The target was UPF0250 protein Q7C_1169.

Target sequence: MTTPEQPDTLLEFPCQYPVKVMGESHADFSDLVVKIIRRHADDVSDNAVRTRQSSGGKYSSVTVTITATSKAQLDAIYQDLTAEPRVKYAL

Starting nanobody, numbered sequentially along the chain: QLQLVESGGGLVQAGGSMRLSCAASGSVIDYIVGWHRQAPGKQRELVAAIHLKWLYYDDSVKGRFTISRDNTKNTVYLQMNSLKVEDTAVYYCAREFFSPDVFTWYWGQGTQVTVSS

The two are predicted to dock like this:
Amino acid sequence: MTTPEQPDTLLEFPCQYPVKVMGESHADFSDLVVKIIRRHADDVSDNAVRTRQSSGGKYSSVTVTITATSKAQLDAIYQDLTAEPRVKYAL
Amino acid sequence: QLQLVESGGGLVQAGGSMRLSCAASGSVIDYIVGWHRQAPGKQRELVAAIHLKWLYYDDSVKGRFTISRDNTKNTVYLQMNSLKVEDTAVYYCAREFFSPDVFTWYWGQGTQVTVSS
Repeated sequence: MTTPEQPDTLLEFPCQYPVKVMGESHADFSDLVVKIIRRHADDVSDNAVRTRQSSGGKYSSVTVTITATSKAQLDAIYQDLTAEPRVKYAL
Repeated sequence: QLQLVESGGGLVQAGGSMRLSCAASGSVIDYIVGWHRQAPGKQRELVAAIHLKWLYYDDSVKGRFTISRDNTKNTVYLQMNSLKVEDTAVYYCAREFFSPDVFTWYWGQGTQVTVSS
């Protein structure tokens, strides 16, 4: 389970922030991840999303690079991602 | 080439504590770094991971283990408290590794942790 830590005072907003999400491979997993992130980040384009498979193909790693605008935005994204049963972890 | 060197393992009694260290020859801040473990006859499993400010713990260790990072030393730690016999395993430090369409891990050599009752 992913748990937010107290923010580092050196993190300056806005910034490009890679949200990394792992879950079992399904055809719609990346769409699910993007749908959740878009609840809190309006500017997620298709080319901000990178999906990779584990070598055996059982797991997908989805990286969504967003323009992060605040700690509160990031906290909300990670809270929603970790609440999703199909997400193994978000880091 | 990235090198990951684990240290700190050994023998400890149940209820005890131990701290593992993973020294990396390159930067770890922009990558997922994790501790995995493999008990005899079992598959290697992710125990804890860190990326930027975010942490992950497997339910079996939550509340007992703490992952942390010292960016100035390129070192990741696993503090293990309230150890149980079932925590006995080889512990591996790992950093994420990507090729164009495949994700995997760079692995360290591992350090043995043995918890005796």

Every structure and outcome below was a computational prediction, not a laboratory measurement.

## Step 1: K53L

K53, in the binder's CDR2 loop, lay against target D8 and formed a salt bridge with it. The short version for K53L: predicted binding was far worse. The variant could not be placed reliably on the target, so there were no new contacts to inspect. In this background, the charge pair may have helped to position the loop. The starting design remained the running best.

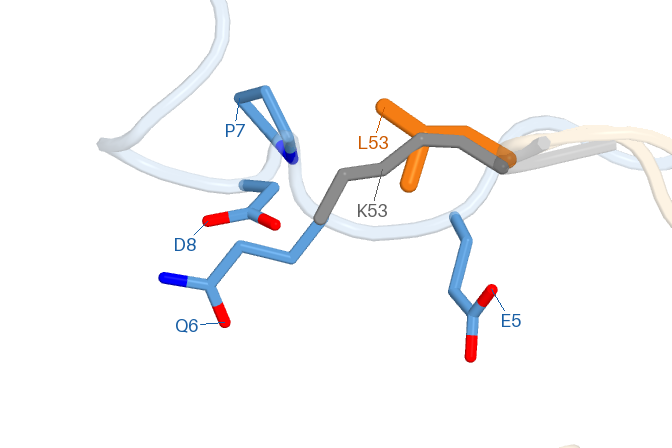
K53L laid onto the earlier pose, with the old side chain in gray, the new one in orange, and target E5, Q6, P7 and D8 in blue. Dashes in these pictures mark polar contacts in a single prediction; the text goes by what most predictions agree on, which may be fewer bonds.

## Step 2: W54Y

Binder W54 touched target T2, P4, L74, Y78 and L91 and hydrogen-bonded to Y17. Taken alone, W54Y was predicted to bind far more tightly, and it became the running best.

The tyrosine nestled against target Y17, L74 and Y78 and formed hydrogen bonds to the side chain and backbone of D75. Next door, binder K53 stopped resting on target D8 and reached L11 and the backbone of T9. Tyrosine probably suited this site because its ring covered the hydrophobic surface while its hydroxyl found a polar partner on the helix.

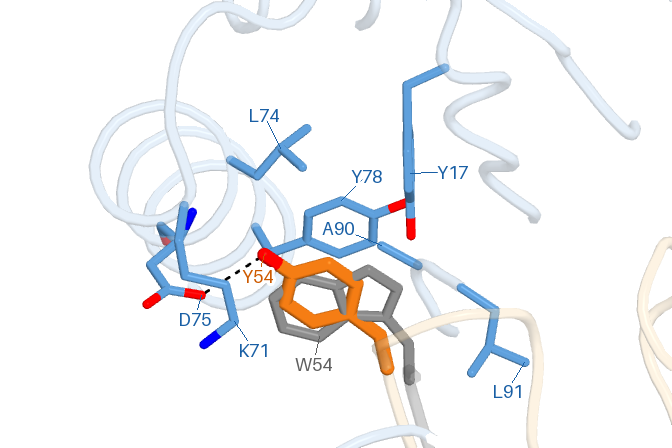
W54Y among target Y17, L74, D75, Y78 and L91.

## Step 3: I50L+V102I

Binder I50 in CDR2 only grazed target L91, while V102 in CDR3 rested on target S55. The computed verdict on I50L+V102I: destabilizing for binding, so neither mutation was kept.

The pose shifted. L50 had no consistent partner, I102 lay against target R52, and binder H51 lost its contact with target K20 and its hydrogen bond to L91. New contacts between CDR1 and target L10 apparently did not compensate, though the loss could not be assigned to either mutation.

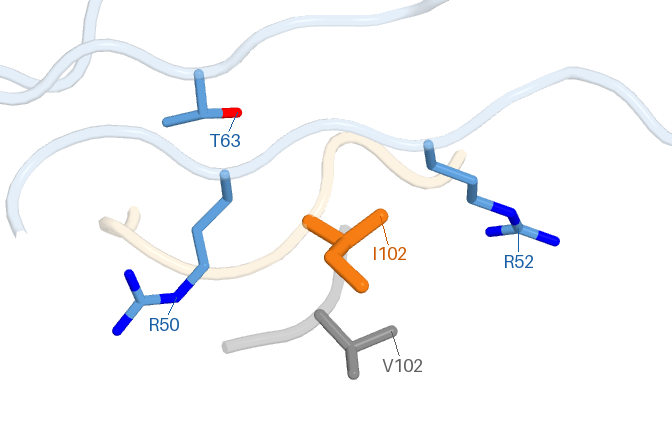
V102I near target R50, R52 and T63, with the old binder laid onto the new pose.

## Step 4: H51Q

In the running best, CDR2 residue H51 sat against target K20 and L91 and hydrogen-bonded to the L91 backbone. Were the binder to take on H51Q, the prediction said, the result would be a large loss of binding.

Glutamine still touched both residues but missed the hydrogen bond. Binder K53 also lost its bond to target T9 and ended up near the like charge of target K71. The rigid histidine ring may have aimed its polar group in a way that flexible glutamine could not. H51 stayed.

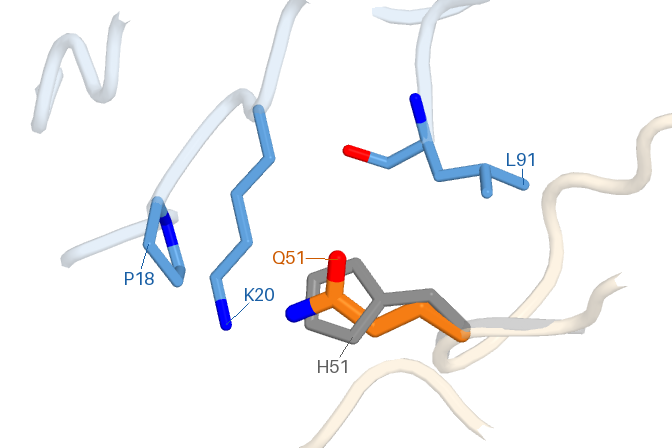
H51Q beside target P18, K20 and L91.

## Step 5: H51M+L55R

This step replaced the same histidine along with binder L55, which only brushed target E5 and L91. In mutant H51M+L55R, predicted binding was greatly diminished, and the pair was dropped.

R55 leaned on target E5, and M51 stayed against K20 and L91 without the hydrogen bond. Binder L52 lost touch with target P18, and binder K53 lost its bond to T9. The resemblance to H51Q pointed toward the missing histidine, but the arginine could also have contributed.

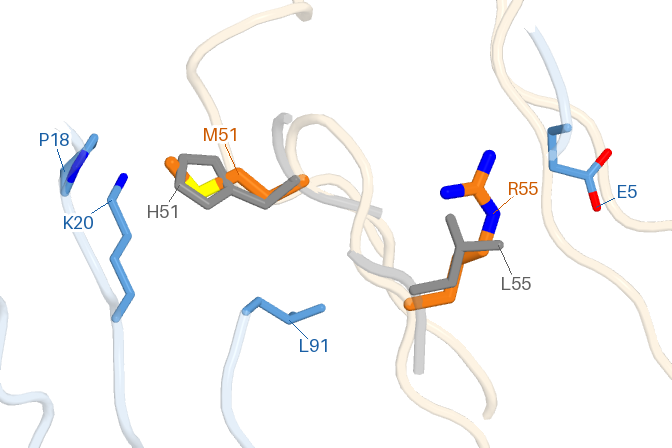
H51M+L55R with target E5, P18, K20 and L91.

## Step 6: W105L

W105, in the binder's CDR3, made only glancing contact with target Y89. In short, W105L was expected to bind far worse, and it was set aside. No dependable pose emerged, and so light a contact did not explain so large a loss. The big ring may have supported the shape of CDR3 itself.

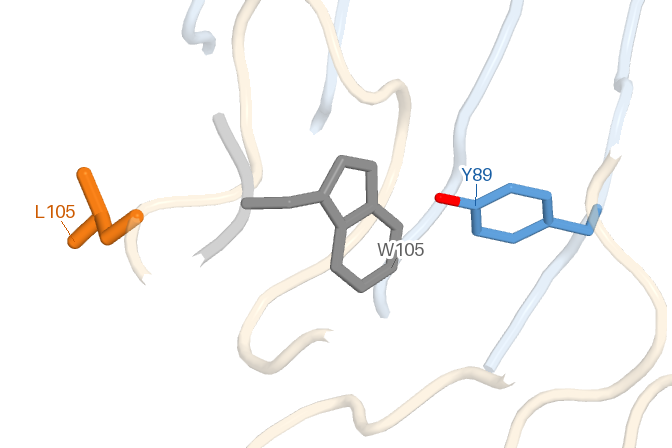
W105L laid onto the earlier pose, near target Y89.

## Step 7: V102L

Binder V102, which rested on target S55, was now changed by itself. Taken alone, V102L was predicted to bind less tightly than the running best.

The binder adopted a different pose, with the leucine against target R50, T51, R52 and S61. As in step 3, a larger residue here came with a rearranged complex, which suggested that extra bulk fitted the earlier arrangement poorly. Valine was retained.

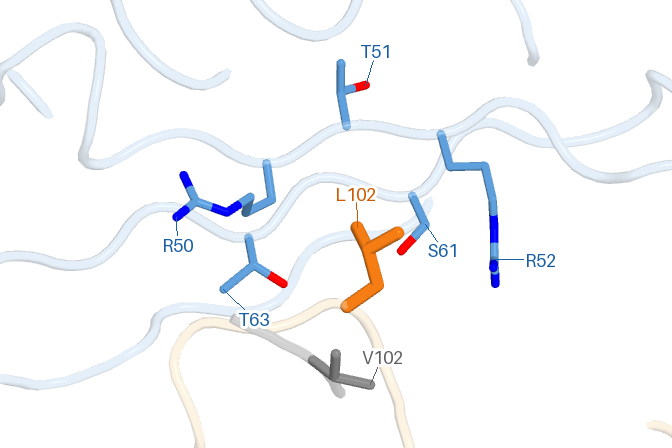
V102L near target R50, T51, R52 and S61, with the old binder laid onto the new pose.

## Step 8: Y31L+I50T

Both binder residues lay at the fringe of the interface, with Y31 in CDR1 skimming target K20 and I50 skimming target L91. The computed verdict on Y31L+I50T: roughly neutral for binding.

L31 made no lasting contact, T50 lightly touched target Q6 and L91, and binder K53 lost its hydrogen bond to T9. Neither original side chain seemed to contribute much directly. The running best did not change.

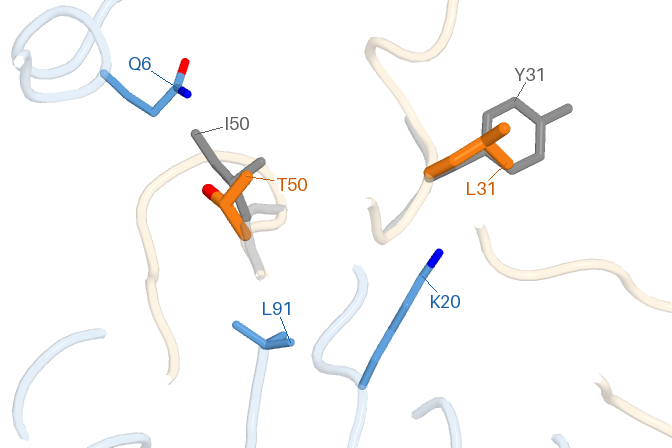
Y31L+I50T with target Q6, K20 and L91.

## Step 9: P100E

P100, in the binder's CDR3, hydrogen-bonded through its backbone to target R50. Were the binder to take on P100E, the expected result would be a large loss of binding.

Glutamate preserved that bond, but others disappeared: binder K53 to target T9, binder Y54 to the target D75 backbone, and binder S99 to target R52. Proline restricts backbone motion, and this version of the loop may have depended on that stiffness. The mutation was not kept.

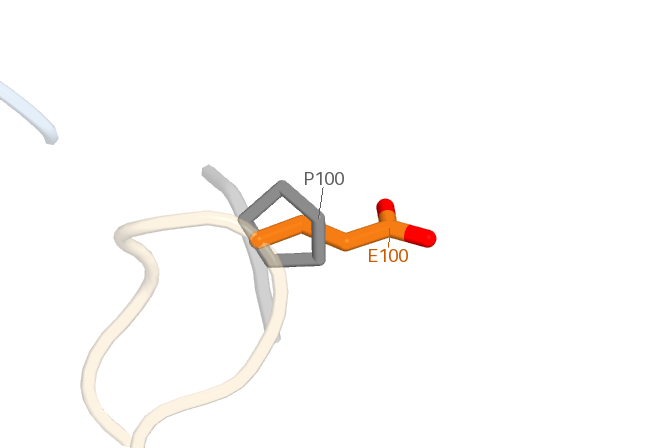
P100E with the old binder laid onto the new pose and no target residue close enough to draw.

## Step 10: E96G+V102W

In CDR3, E96 lay against target K20 and formed a salt bridge with it, while V102 touched target S55. In mutant E96G+V102W, modelled binding was sharply diminished, and no trustworthy pose was found.

Glycine removed a charge pair and could have loosened the loop, while tryptophan added bulk where leucine had already fared poorly. Either might have been responsible, and both were discarded.

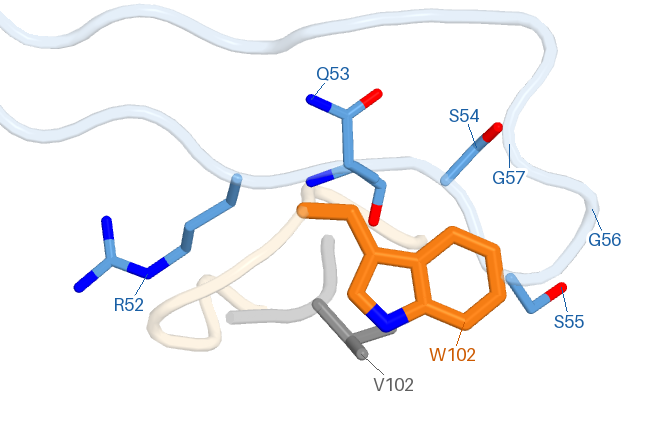
V102W laid onto the earlier pose, near target R52, Q53, S54 and S55.

## Step 11: F98D

The ring of F98, in the binder's CDR3, lay against target R52. The short version for F98D: predicted binding was better, making this the new running best.

The aspartate itself had no steady partner on the target. Instead, binder E96 gained a salt bridge to R52, and the backbone of binder F97 hydrogen-bonded to the same arginine, while V102 let go of target S55. The benefit therefore looked indirect: removing the ring may have freed R52 to meet polar partners that better suited its charge.

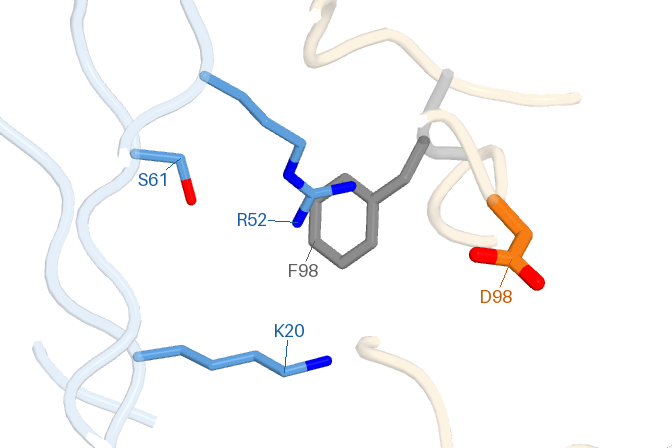
F98D with target K20, R52 and S61.

## Step 12: F97L

Binder F97 now held target R52 through its backbone. Taken alone, F97L was predicted to bind about as tightly as the running best, and it was not adopted.

Leucine made the same hydrogen bond, probably because a backbone contact asks little of the side chain. Binder V102 regained target S55, while E96 lay less closely against R52 but kept the salt bridge.

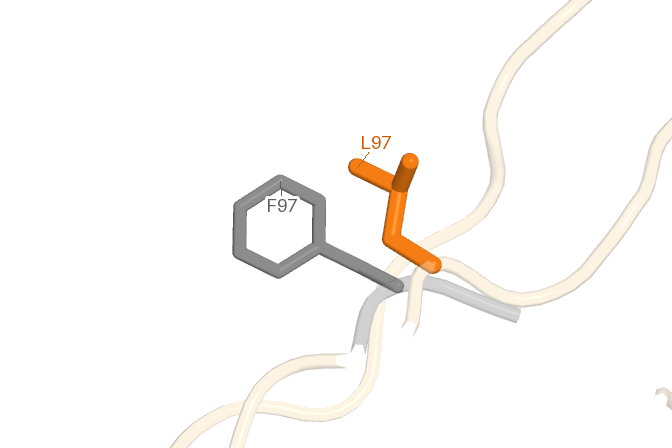
F97L, with no target residue near enough to draw.

## Step 13: D101W+F103R

Binder D101 and F103 both paired backbone to backbone with target Q53, and the F103 ring lay on target M22, R52 and S61. The computed verdict on D101W+F103R: strongly destabilizing for binding.

The variant had no reliable placement and was dropped. Arginine would have put a positive charge beside target R52, and tryptophan might have disturbed the pairing along the strand, but their effects could not be separated.

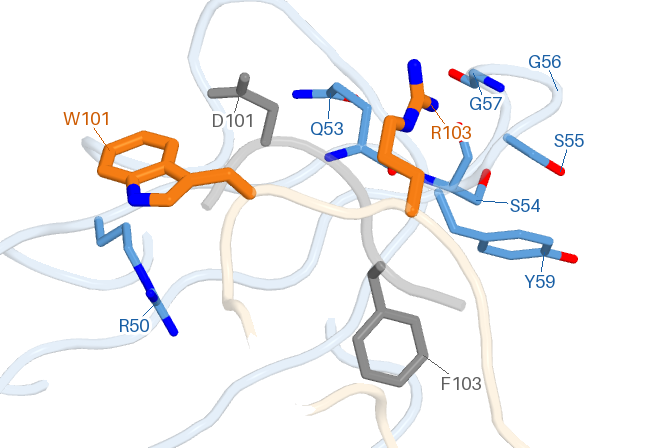
D101W+F103R laid onto the earlier pose, near target R50, Q53, S55 and Y59.

## Step 14: K53L+L55T

By now, binder K53 touched target T9 and L11, hydrogen-bonded to the T9 backbone, and used its own backbone to bond to Y17. Binder L55 just grazed target P4, Q6 and L91. Were the binder to take on K53L+L55T, the predicted result would be improved binding, so both mutations were carried forward.

L53 kept the Y17 bond and settled against target T9, L11, Y17 and K71, while T55 only brushed L91. K53L had fared far worse in step 1, but W54Y had since moved this position toward a more hydrophobic patch beside a target lysine. Leucine plausibly suited that setting, although a contribution from L55T could not be excluded.

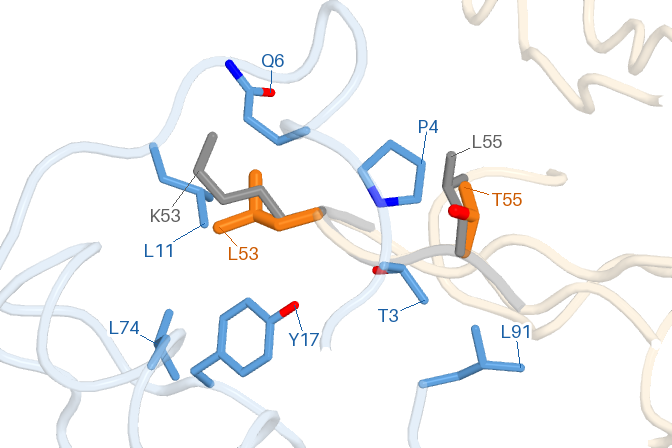
K53L+L55T with target P4, Q6, L11, Y17 and L91.

## Step 15: S99D+P100E

Binder S99 now made only faint contact with target R52, as did P100 with T51 and R52. In mutant S99D+P100E, predicted binding was roughly preserved, and the running best stood.

The D99 backbone hydrogen-bonded to target R50, while E100 stayed at the margin. The contrast with step 9 suggested that proline mattered less once F98D had changed the loop's contacts, or that S99D offset its loss.

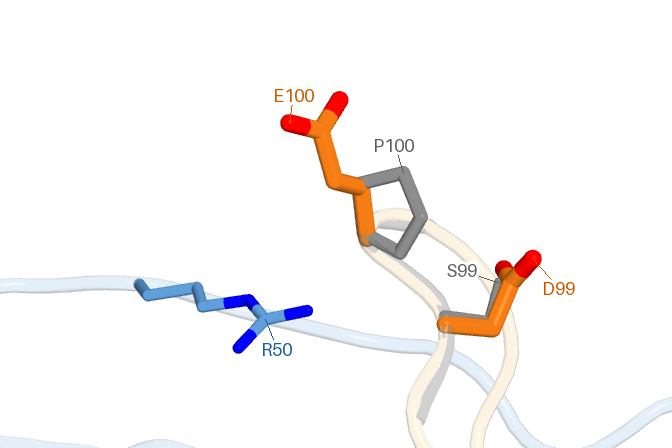
S99D+P100E near target R50.

## Step 16: L53M

Binder L53 sat among target T9, L11, Y17 and K71, with its backbone bonded to Y17. The short version for L53M: little predicted change in binding, so leucine stayed.

Methionine still touched L11, Y17 and K71, though it lost the T9 contact and the hydrogen bond. Covering that patch with a nonpolar side chain seemed to matter more than the exact shape.

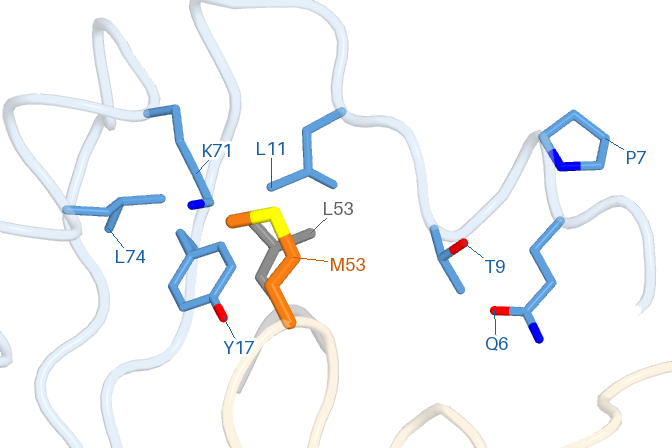
L53M with target T9, L11, Y17 and K71.

## The final design

The best design overall carried K53L+W54Y+L55T+F98D. It had a confidently modelled interface and was predicted to bind far better than the start.

Final sequence: QLQLVESGGGLVQAGGSMRLSCAASGSVIDYIVGWHRQAPGKQRELVAAIHLLYTYYDDSVKGRFTISRDNTKNTVYLQMNSLKVEDTAVYYCAREFDSPDVFTWYWGQGTQVTVSS

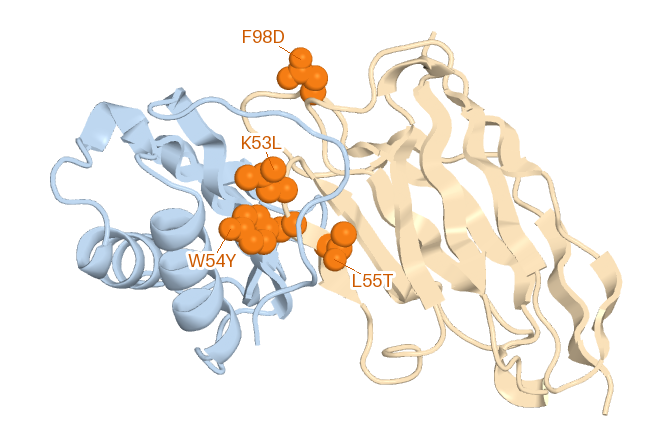
The whole final complex, with the target in pale blue, the binder in pale orange, and side chains that differ from the start as orange spheres.

## What this target wants from a binder

In CDR2, the predictions favored hydrophobic contact combined with well-placed hydrogen bonds. That meant histidine at 51 for the target L91 backbone, and tyrosine at 54 for target Y17, L74, D75 and Y78. With Y54 and T55 present, leucine or methionine suited position 53. Binder I32, L46, L52 and Y56, which were never varied, added contacts across target Y17, P18, K20, Y89 and L91.

In CDR3, the favored arrangement had glutamate at 96 pairing with target K20 and R52, and aspartate in place of phenylalanine at 98. The backbones of binder residues 97, 101 and 103 held target R52 and Q53, while the F103 ring covered target M22.

The predictions argued against replacing binder H51, shrinking W105 or enlarging V102, and against the paired mutations that removed E96 or F103. Changes at binder positions 53 and 100 fared differently depending on the mutations around them, so they are best judged in the design that will carry them.